# Nanobody side chains at the surface of a Morganella helix-turn-helix regulator

Target, a helix-turn-helix transcriptional regulator from Morganella (possibly a single domain): MTNKNIYISAQVGHRIRVIRKSLSISGKQLAQIVGISQQQISRYETGKTTIMVDTLVYISRALNVPVSELLPQHCDNLKTIS

Starting binder, a nanobody (VHH): QVQLVESGGGLVQAGGSLRLSCAASGSISNIKMMGWYRQAPGKERELVAAITDTGILVYADSVKGRFTISRDNAKNTVYLQMNSLKPEDTAVYYCNFMTIYNYYSSSGRKRYWGKGTPVTVSS

Folding the sequences together gives this model.
């Protein structure tokens, strides 16, 4: 796992948490909607674990947002110097 | 324009029951989730119960076993049966409908809120 992957996972997890809180949904409630454990939602939201693509789609549907809202929109911080 | 209309709130003694209903006043399609939120004075709004278009039920821990959410798809109506009411259930209850997001256009993503129906549970 590279530093780029750590930053992406952390940004994705942060977006999940921000959107979930804006819906006044607890982490436990999101876990119930997605069909995974509350501990797994917590690991995703804190960037402790990478999220498989299928799981990210399920989370985006549970939050009723396009998957693009969960992805970093500014990837310039992740570019390598060529 | 779609408006949500709540009914069934009021004053009730502890241990009593109330049934809230919420219906859309216009045509609404592709509903992803129907739910009830509540907000007590000085507290943040919380999701009390929700039912998804696939039938997944979600409850707050504080109401599980006492409250039951149900829906009537033919009428776009959601209900909340509240049994064994406690004073801590006192709040304004808000109905919320969320429509399915259109992946290619954000115009299909809407959240509809009712104006709220007060529920007071006296000891």
């Amino acid at each position: 796992m590279t530093n780029k992957n750590i930053y992406i996972s952390a940004q994705v997890g942060h977006r999940i948490r921000v959107i979930r809180k804006s819906l006044s949904i607890s982490g436990k409630q999101l876990a119930q909607i997605v069909g995974i454990s509350q501990q797994q939602i917590s690991r995703y939201e804190t960037g402790k674990t990478t999220i498989m693509v299928d799981t990210l789609v399920y989370i985006s549907r549970a939050l009723n947002v396009p998957v693009s809202e969960l992805l970093p929109q500014h990837c310039d911080n992740l570019k390598t110097i060529s | 324009q779609v408006q949500l209309v709540e009914s069934g709130g009021g004053l009730v003694q502890a241990g009593g029951s109330l049934r809230l209903s919420c219906a859309a006043s216009g045509s609404i399609s592709n509903i992803k989730m129907m739910g009830w939120y509540r907000q007590a004075p000085g507290k943040e709004r919380e999701l009390v119960a929700a039912i998804t278009d696939t039938g997944i039920l979600v409850y707050a821990d504080s109401v599980k076993g006492r409250f039951t959410i149900s829906r009537d798809n033919a009428k776009n109506t959601v209900y909340l049966q509240m049994n064994s009411l406690k004073p801590e259930d006192t709040a304004v209850y808000y109905c919320n409908f969320m429509t399915i997001y259109n992946y290619y256009s954000s115009s299909g993503r809407k959240r509809y809120w009712g104006k709220g129906t007060p529920v007071t549970v006296s000891s």

The site on the target includes helical residues Leu23, Lys28, Gln29, Gln32, Ile33, Arg61 and Ala62, and loop residues Ser24, Ile25, Asn64, Val65 and Pro66. Numbering is sequential along each chain rather than by antibody convention. All structures are computed, and every statement about binding comes from a prediction of the interface, not a measurement. Each variant changes the binder and is compared with the parent sequence, the best design up to that point.

## CDR2 and CDR1 beside the target helices

If Ile56Met is introduced in CDR2, binding is predicted to weaken. Ile56 packs against target Ile33, whereas the methionine variant has no reliable pose. A branched side chain may fit this hydrophobic spot better than a long, flexible one.

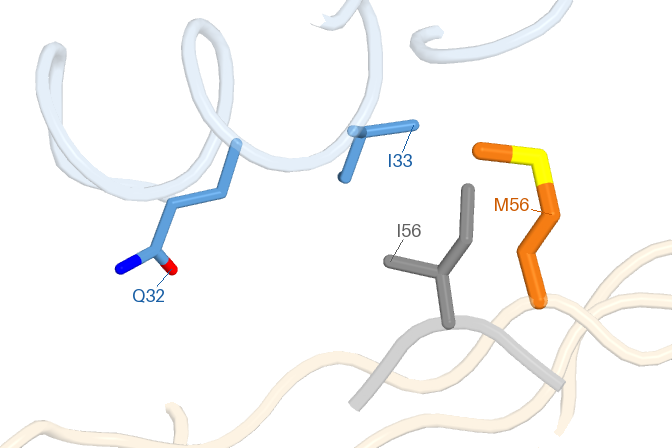
Ile56Met near target Gln32 and Ile33, with the old side chain gray, the new one orange and target residues blue. These views use one predicted model apiece and draw its polar contacts as dashes; the description keeps to bonds found in a majority of the models.

As for Lys32Tyr in CDR1, the variant is predicted to bind more tightly. The lysine sits near the like charge of target Arg61, while tyrosine packs against that arginine and Ala62. Binder Asp53 also gains a salt bridge to target Arg61, and binder Arg45 a hydrogen bond to target Ser24. Relief of charge repulsion is a likely cause, and the variant becomes the parent sequence.

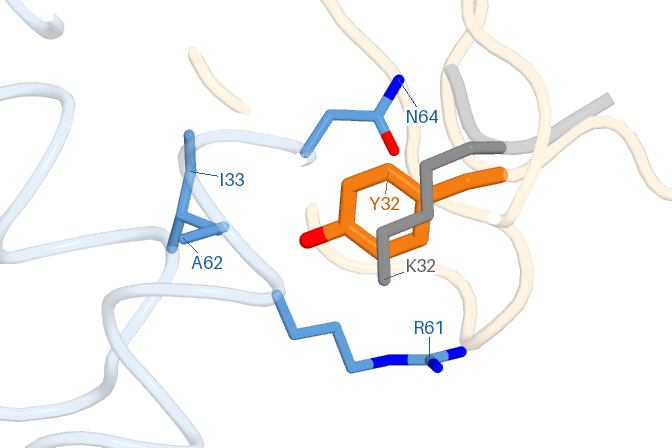
Lys32Tyr with target Ile33, Arg61, Ala62 and Asn64.

## CDR3 and its neighboring loops

The predicted result of Tyr103Ser + Arg109Thr, both in CDR3, is a large setback. In the parent, Tyr103 grazes target Pro66 and Val67, while Arg109 packs on target Asn64 and Val65 and forms a salt bridge with Glu69. The variant cannot be placed with confidence, and the effects of the two shorter side chains cannot be separated.

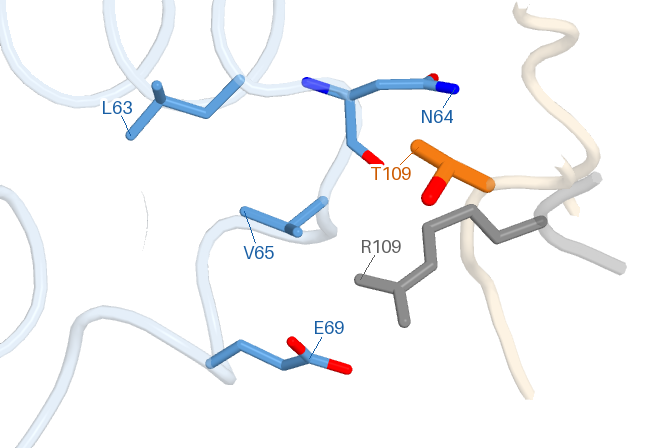
Arg109Thr, laid onto the earlier design's pose, with target Asn64, Val65 and Glu69.

With Ile56Leu + Tyr103Asp, the binder's modelled hold on the target loosens. Leucine still packs on target Ile33, but Asp103 lacks even the tyrosine's light contact. Either the altered shape at 56 or the loss of the ring at 103 could be responsible.

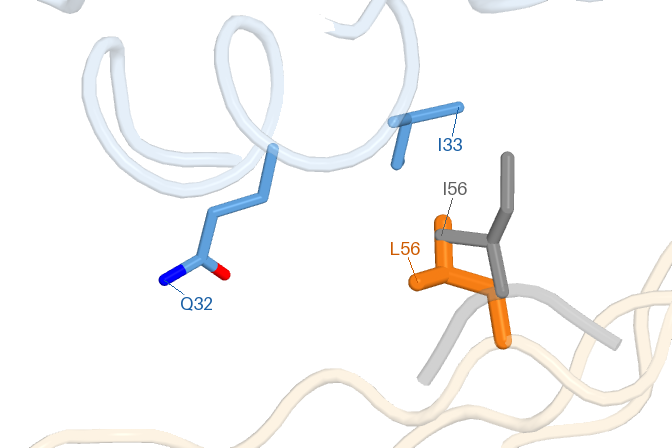
Ile56Leu with target Gln32 and Ile33.

Val58Phe + Tyr101Trp appears strongly unfavorable to predicted binding. Val58 in CDR2 lies against target Gln29 and Ile33, and Tyr101 in CDR3 against target Asn64. Both replacements add bulk, which may crowd the interface, but no dependable pose emerges to show where.

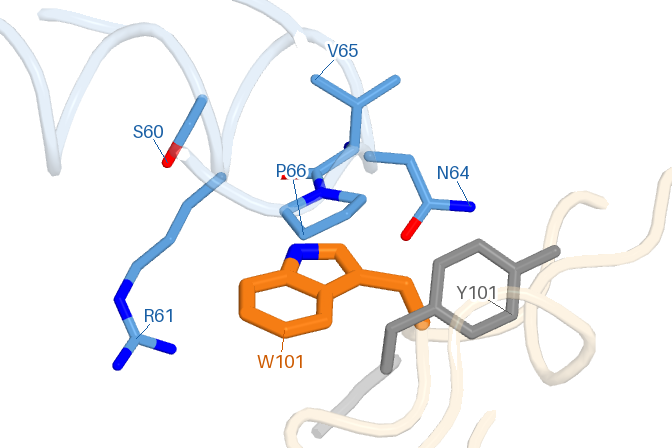
Tyr101Trp with target Arg61, Asn64, Val65 and Pro66.

If Tyr32Val is introduced, predicted binding stays about the same. Valine only brushes target Arg61 and Asn64, while binder Ile100, Arg109 and Arg111 pick up contacts nearby. This suggests that the tyrosine's benefit comes more from removing a positive charge than from its ring.

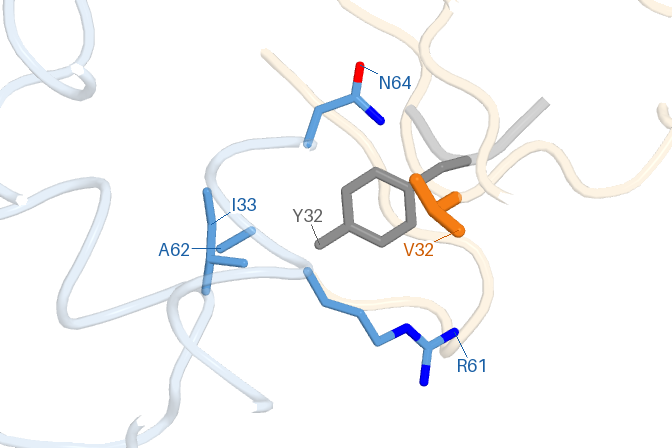
Tyr32Val with target Arg61, Ala62 and Asn64.

For Asp53Val + Met98Leu, the prediction is looser binding. Valine at 53 in CDR2 gives up the salt bridge to target Arg61. Leu98 in CDR3 packs on target Asn64 as methionine does, but binder Thr99 loses its backbone hydrogen bond to that asparagine. Either lost polar contact may contribute.

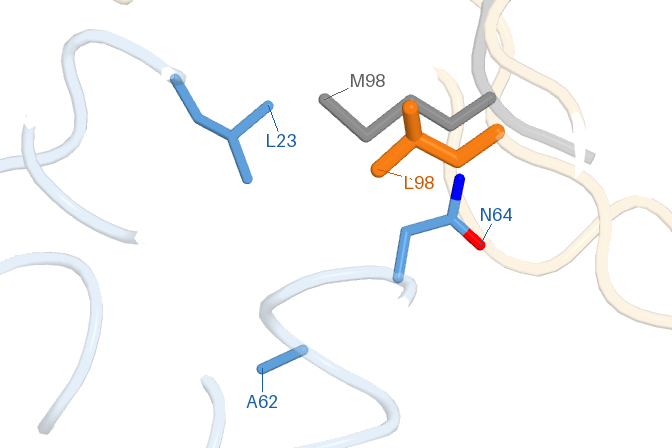
Met98Leu with target Leu23, Ala62 and Asn64.

In computed terms, Val58Glu + Ser106Met is a major setback, and the pose becomes uncertain. Ser106 in CDR3 has no steady contact to lose. Suspicion therefore falls on the charge introduced where valine packs against target Gln29 and Ile33, although this is not tested alone.

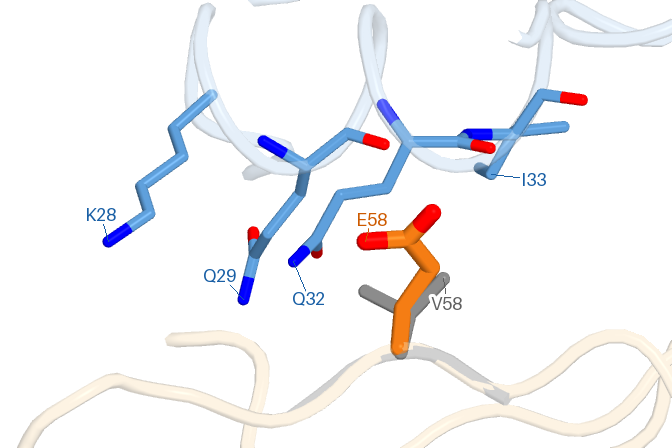
Val58Glu, laid onto the earlier design's pose, with target Lys28, Gln29, Gln32 and Ile33.

With Ile100Phe + Tyr103Val in CDR3, the predicted hold is essentially unchanged. Position 100 stays marginal, lightly touching target Asn64 and now Arg61, and Val103 makes no steady contact. Binder Tyr32 gains hydrogen bonds to the backbone of target Arg61 and Ala62 as binder Asp53 loses its salt bridge. The ring at 103 seems dispensable here.

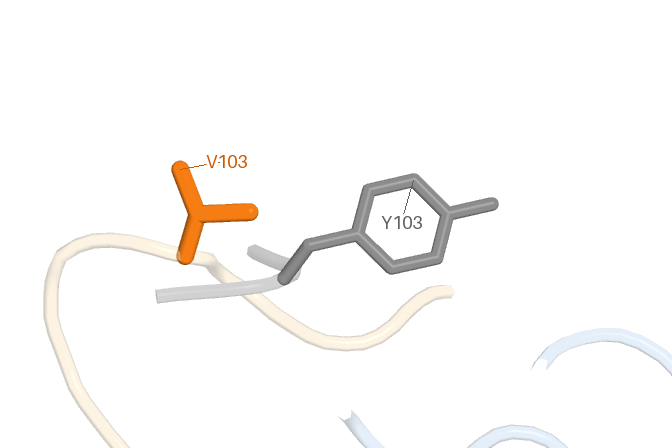
Tyr103Val, with the old binder laid onto the new pose and no target residue close enough to draw.

Leu57Thr + Val58Ile in CDR2 seems inconsequential for predicted binding. Position 57, previously out of contact, gains a backbone hydrogen bond to target Gln32. Ile58 keeps the valine's packing and also reaches target Ile25. Binder Arg45 and Leu47 lose hydrogen bonds to target Ser24, possibly offsetting these gains, and the parent is retained.

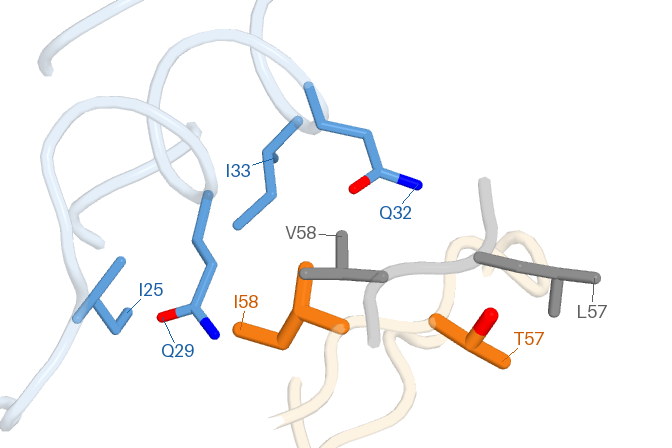
Leu57Thr + Val58Ile with target Ile25, Gln29, Gln32 and Ile33.

## Around target Asn64 and Ile33

If Ser29Thr + Thr99Ile is introduced, binding is predicted to improve. Position 29 in CDR1 makes no steady contact before or after, and position 99 in CDR3 keeps its backbone hydrogen bond to target Asn64. The effect may be indirect: binder Ile100 now packs on target Arg61, and binder Met33 replaces Ile56 against target Ile33. Both changes are carried forward.

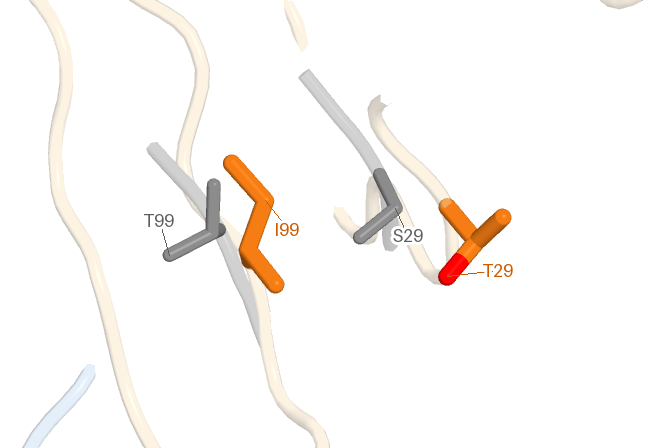
Ser29Thr + Thr99Ile, with no target residue close enough to draw.

Turning to Ile56Leu + Ser105Val, the variant is expected to bind more loosely. Leu56 packs on target Ile33, which Ile56 only skims in this parent, but binder Val58 loses its own contact there. Position 105 in CDR3 grazes target Pro66 either way. Leucine may be displacing a useful neighbor.

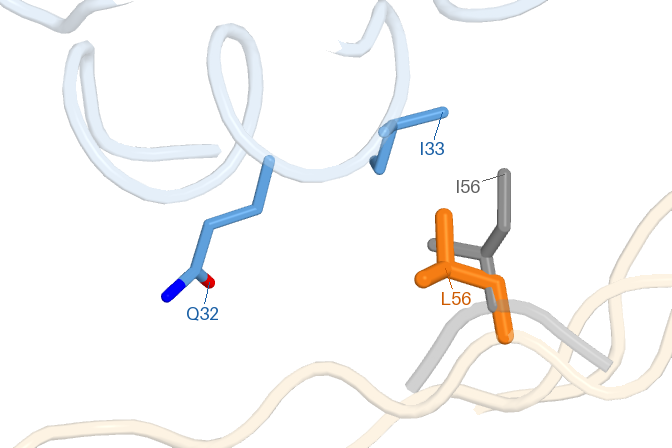
Ile56Leu with target Gln32 and Ile33.

The predicted result of Ile100Lys + Tyr101Trp is an improvement. Lys100 gives up the isoleucine's packing on target Arg61 and only brushes Asn64. Tyr101 has no steady contact in this parent, whereas Trp101 packs on target Asn64 and Pro66 and makes a backbone hydrogen bond to Asn64. The broad indole ring plausibly suits this loop surface, though it is not tested alone. The variant becomes the parent sequence.

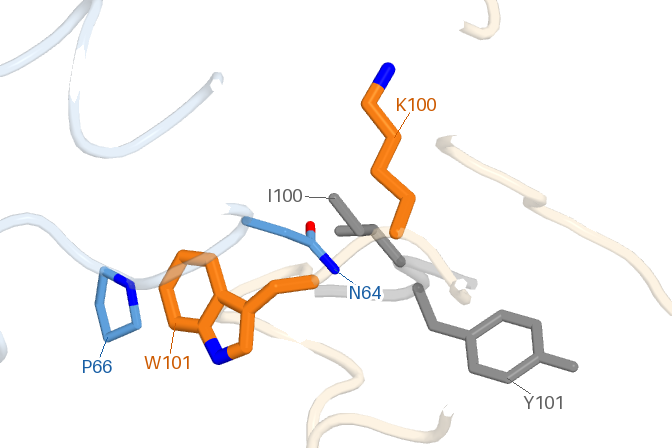
Ile100Lys + Tyr101Trp with target Asn64 and Pro66, the old binder laid onto the new pose.

With Leu57Phe, the modelled hold stays about the same. Both side chains make only glancing contact with target Gln32, so the ring apparently finds nothing more to pack against.

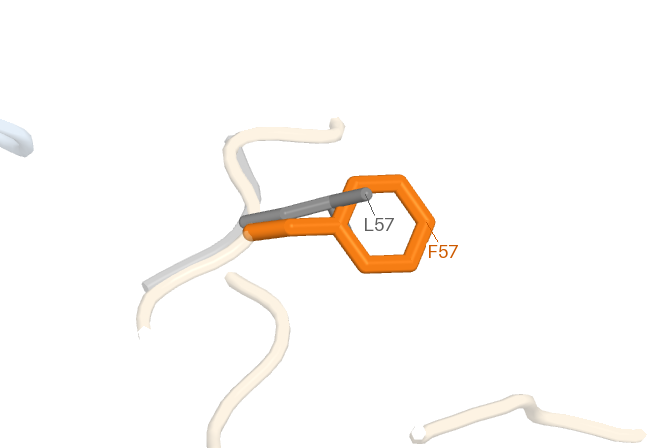
Leu57Phe, with no target residue close enough to draw.

Ile56Pro + Arg109Ala appears unfavorable to predicted binding. Ile56 packs on target Ile33 in the current parent, but proline merely grazes target Gln32. Ala109 still touches target Asn64 but loses the arginine's packing on Val65 and its salt bridge to Glu69. The cost could arise at either position.

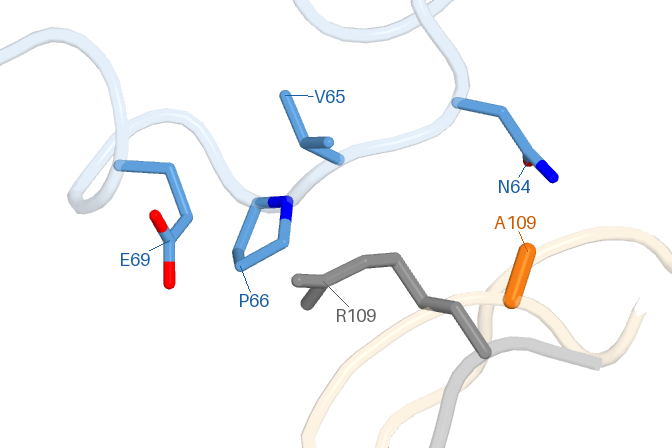
Arg109Ala with target Asn64, Val65, Pro66 and Glu69.

## Binder position 32 and the edges of the interface

If Tyr32Gly + Leu57Arg is introduced, predicted binding falls sharply. Tyr32 hydrogen-bonds to the backbone of target Arg61 and Ala62 and packs on Ala62 and Asn64, while Leu57 skims target Gln32. Neither replacement makes steady contact. Framework Leu47 also loses its contacts with target Ser24 and Gln29, suggesting a wider disturbance, perhaps through glycine's flexibility.

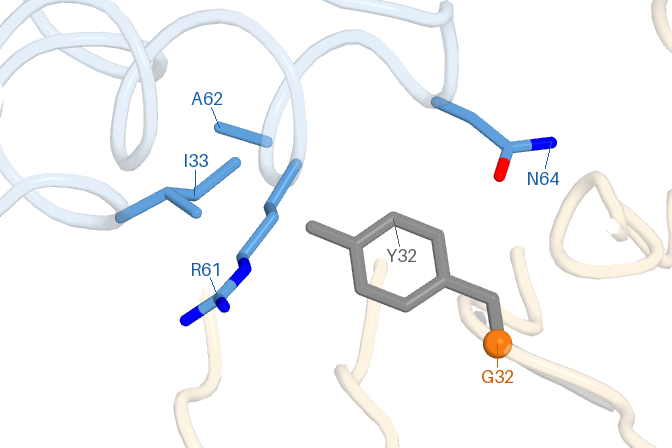
Tyr32Gly with target Arg61, Ala62 and Asn64.

As for Tyr32Thr + Leu57Lys, the variant is predicted to bind much like the parent, which is retained. Again both positions lose contact, and binder Trp101 lets go of target Asn64. New hydrogen bonds from binder Arg45 to target Ser22 and Ser24, and from binder Arg111 to target Leu63, may compensate.

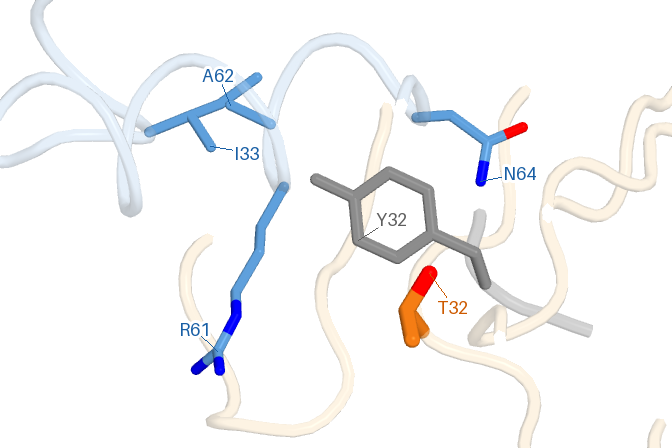
Tyr32Thr with target Arg61, Ala62 and Asn64.

The computed outcome of Tyr32Glu + Val58Leu is a large setback, with no trustworthy pose. Glutamate might seem a natural partner for target Arg61, but it replaces the tyrosine's packing and hydrogen bonds, while leucine alters the shape presented to target Gln29 and Ile33. Neither change can be singled out.

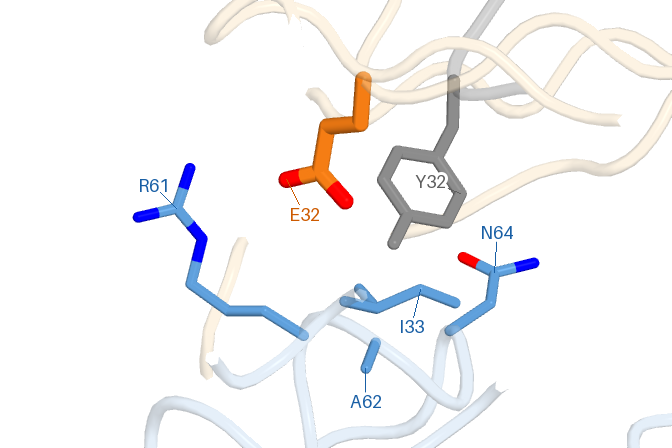
Tyr32Glu with target Arg61, Ala62 and Asn64.

With Ser107Glu + Arg109Lys in CDR3, the predicted hold tightens, and both changes are kept. Position 107 stays out of steady contact, and Lys109 loses the arginine's packing and its salt bridge to target Glu69. Elsewhere, binder Trp101 extends onto target Val65 and binder Tyr59 gains a backbone hydrogen bond to target Gln29. The changed residues' own contacts do not explain the gain.

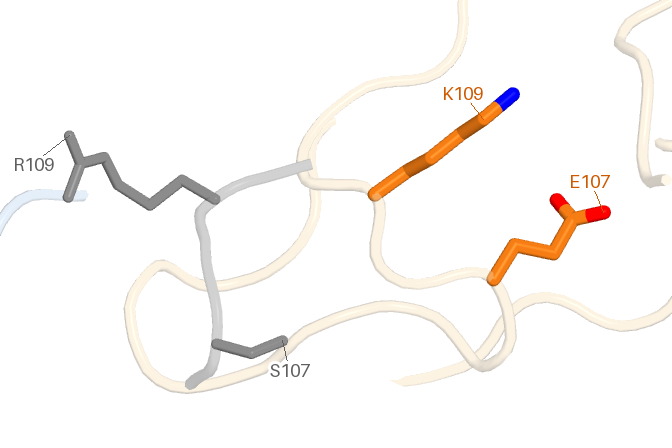
Ser107Glu + Arg109Lys, with the old binder laid onto the new pose and no target residue close enough to draw.

## The complex and what the predictions favor

The best design carries Ser29Thr + Lys32Tyr + Thr99Ile + Ile100Lys + Tyr101Trp + Ser107Glu + Arg109Lys. It has a confidently modelled interface and is predicted to bind far better than the starting nanobody.

Final sequence: QVQLVESGGGLVQAGGSLRLSCAASGSITNIYMMGWYRQAPGKERELVAAITDTGILVYADSVKGRFTISRDNAKNTVYLQMNSLKPEDTAVYYCNFMIKWNYYSSEGKKRYWGKGTPVTVSS

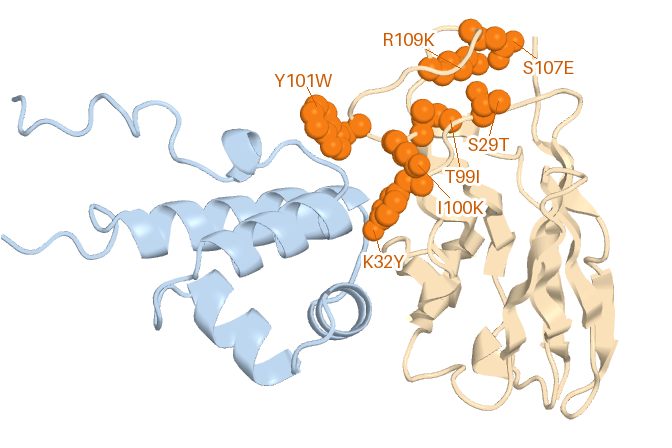
The whole final complex, with the target pale blue, the binder pale orange and side chains that differ from the start as orange spheres.

The predictions favor keeping the framework contacts: binder Tyr37 on target Leu23 and Ser24, binder Leu47 on target Ser24, Ile25 and Gln29, and the salt bridge from binder Asp61 to target Lys28. These positions are not varied, so their importance is inferred from the structure.

Against target Ile33, the predictions favor beta-branched hydrophobic side chains: isoleucine at binder position 56, and valine or isoleucine at 58. Every variant with Met, Leu or Pro at 56, or Phe, Glu or Leu at 58, fares worse, although only Ile56Met is tested alone.

Beside target Arg61, they favor an uncharged residue at binder position 32. Tyrosine makes the fullest contact, valine and threonine are tolerated, and lysine is best avoided, as perhaps are glycine and glutamate.

Along target Asn64 to Pro66, they favor packing by binder Met98 and Trp101, with backbone hydrogen bonds from positions 99 and 101. The salt bridge to target Glu69 is dispensable, although both variants with a short side chain at binder position 109 are predicted to bind more weakly.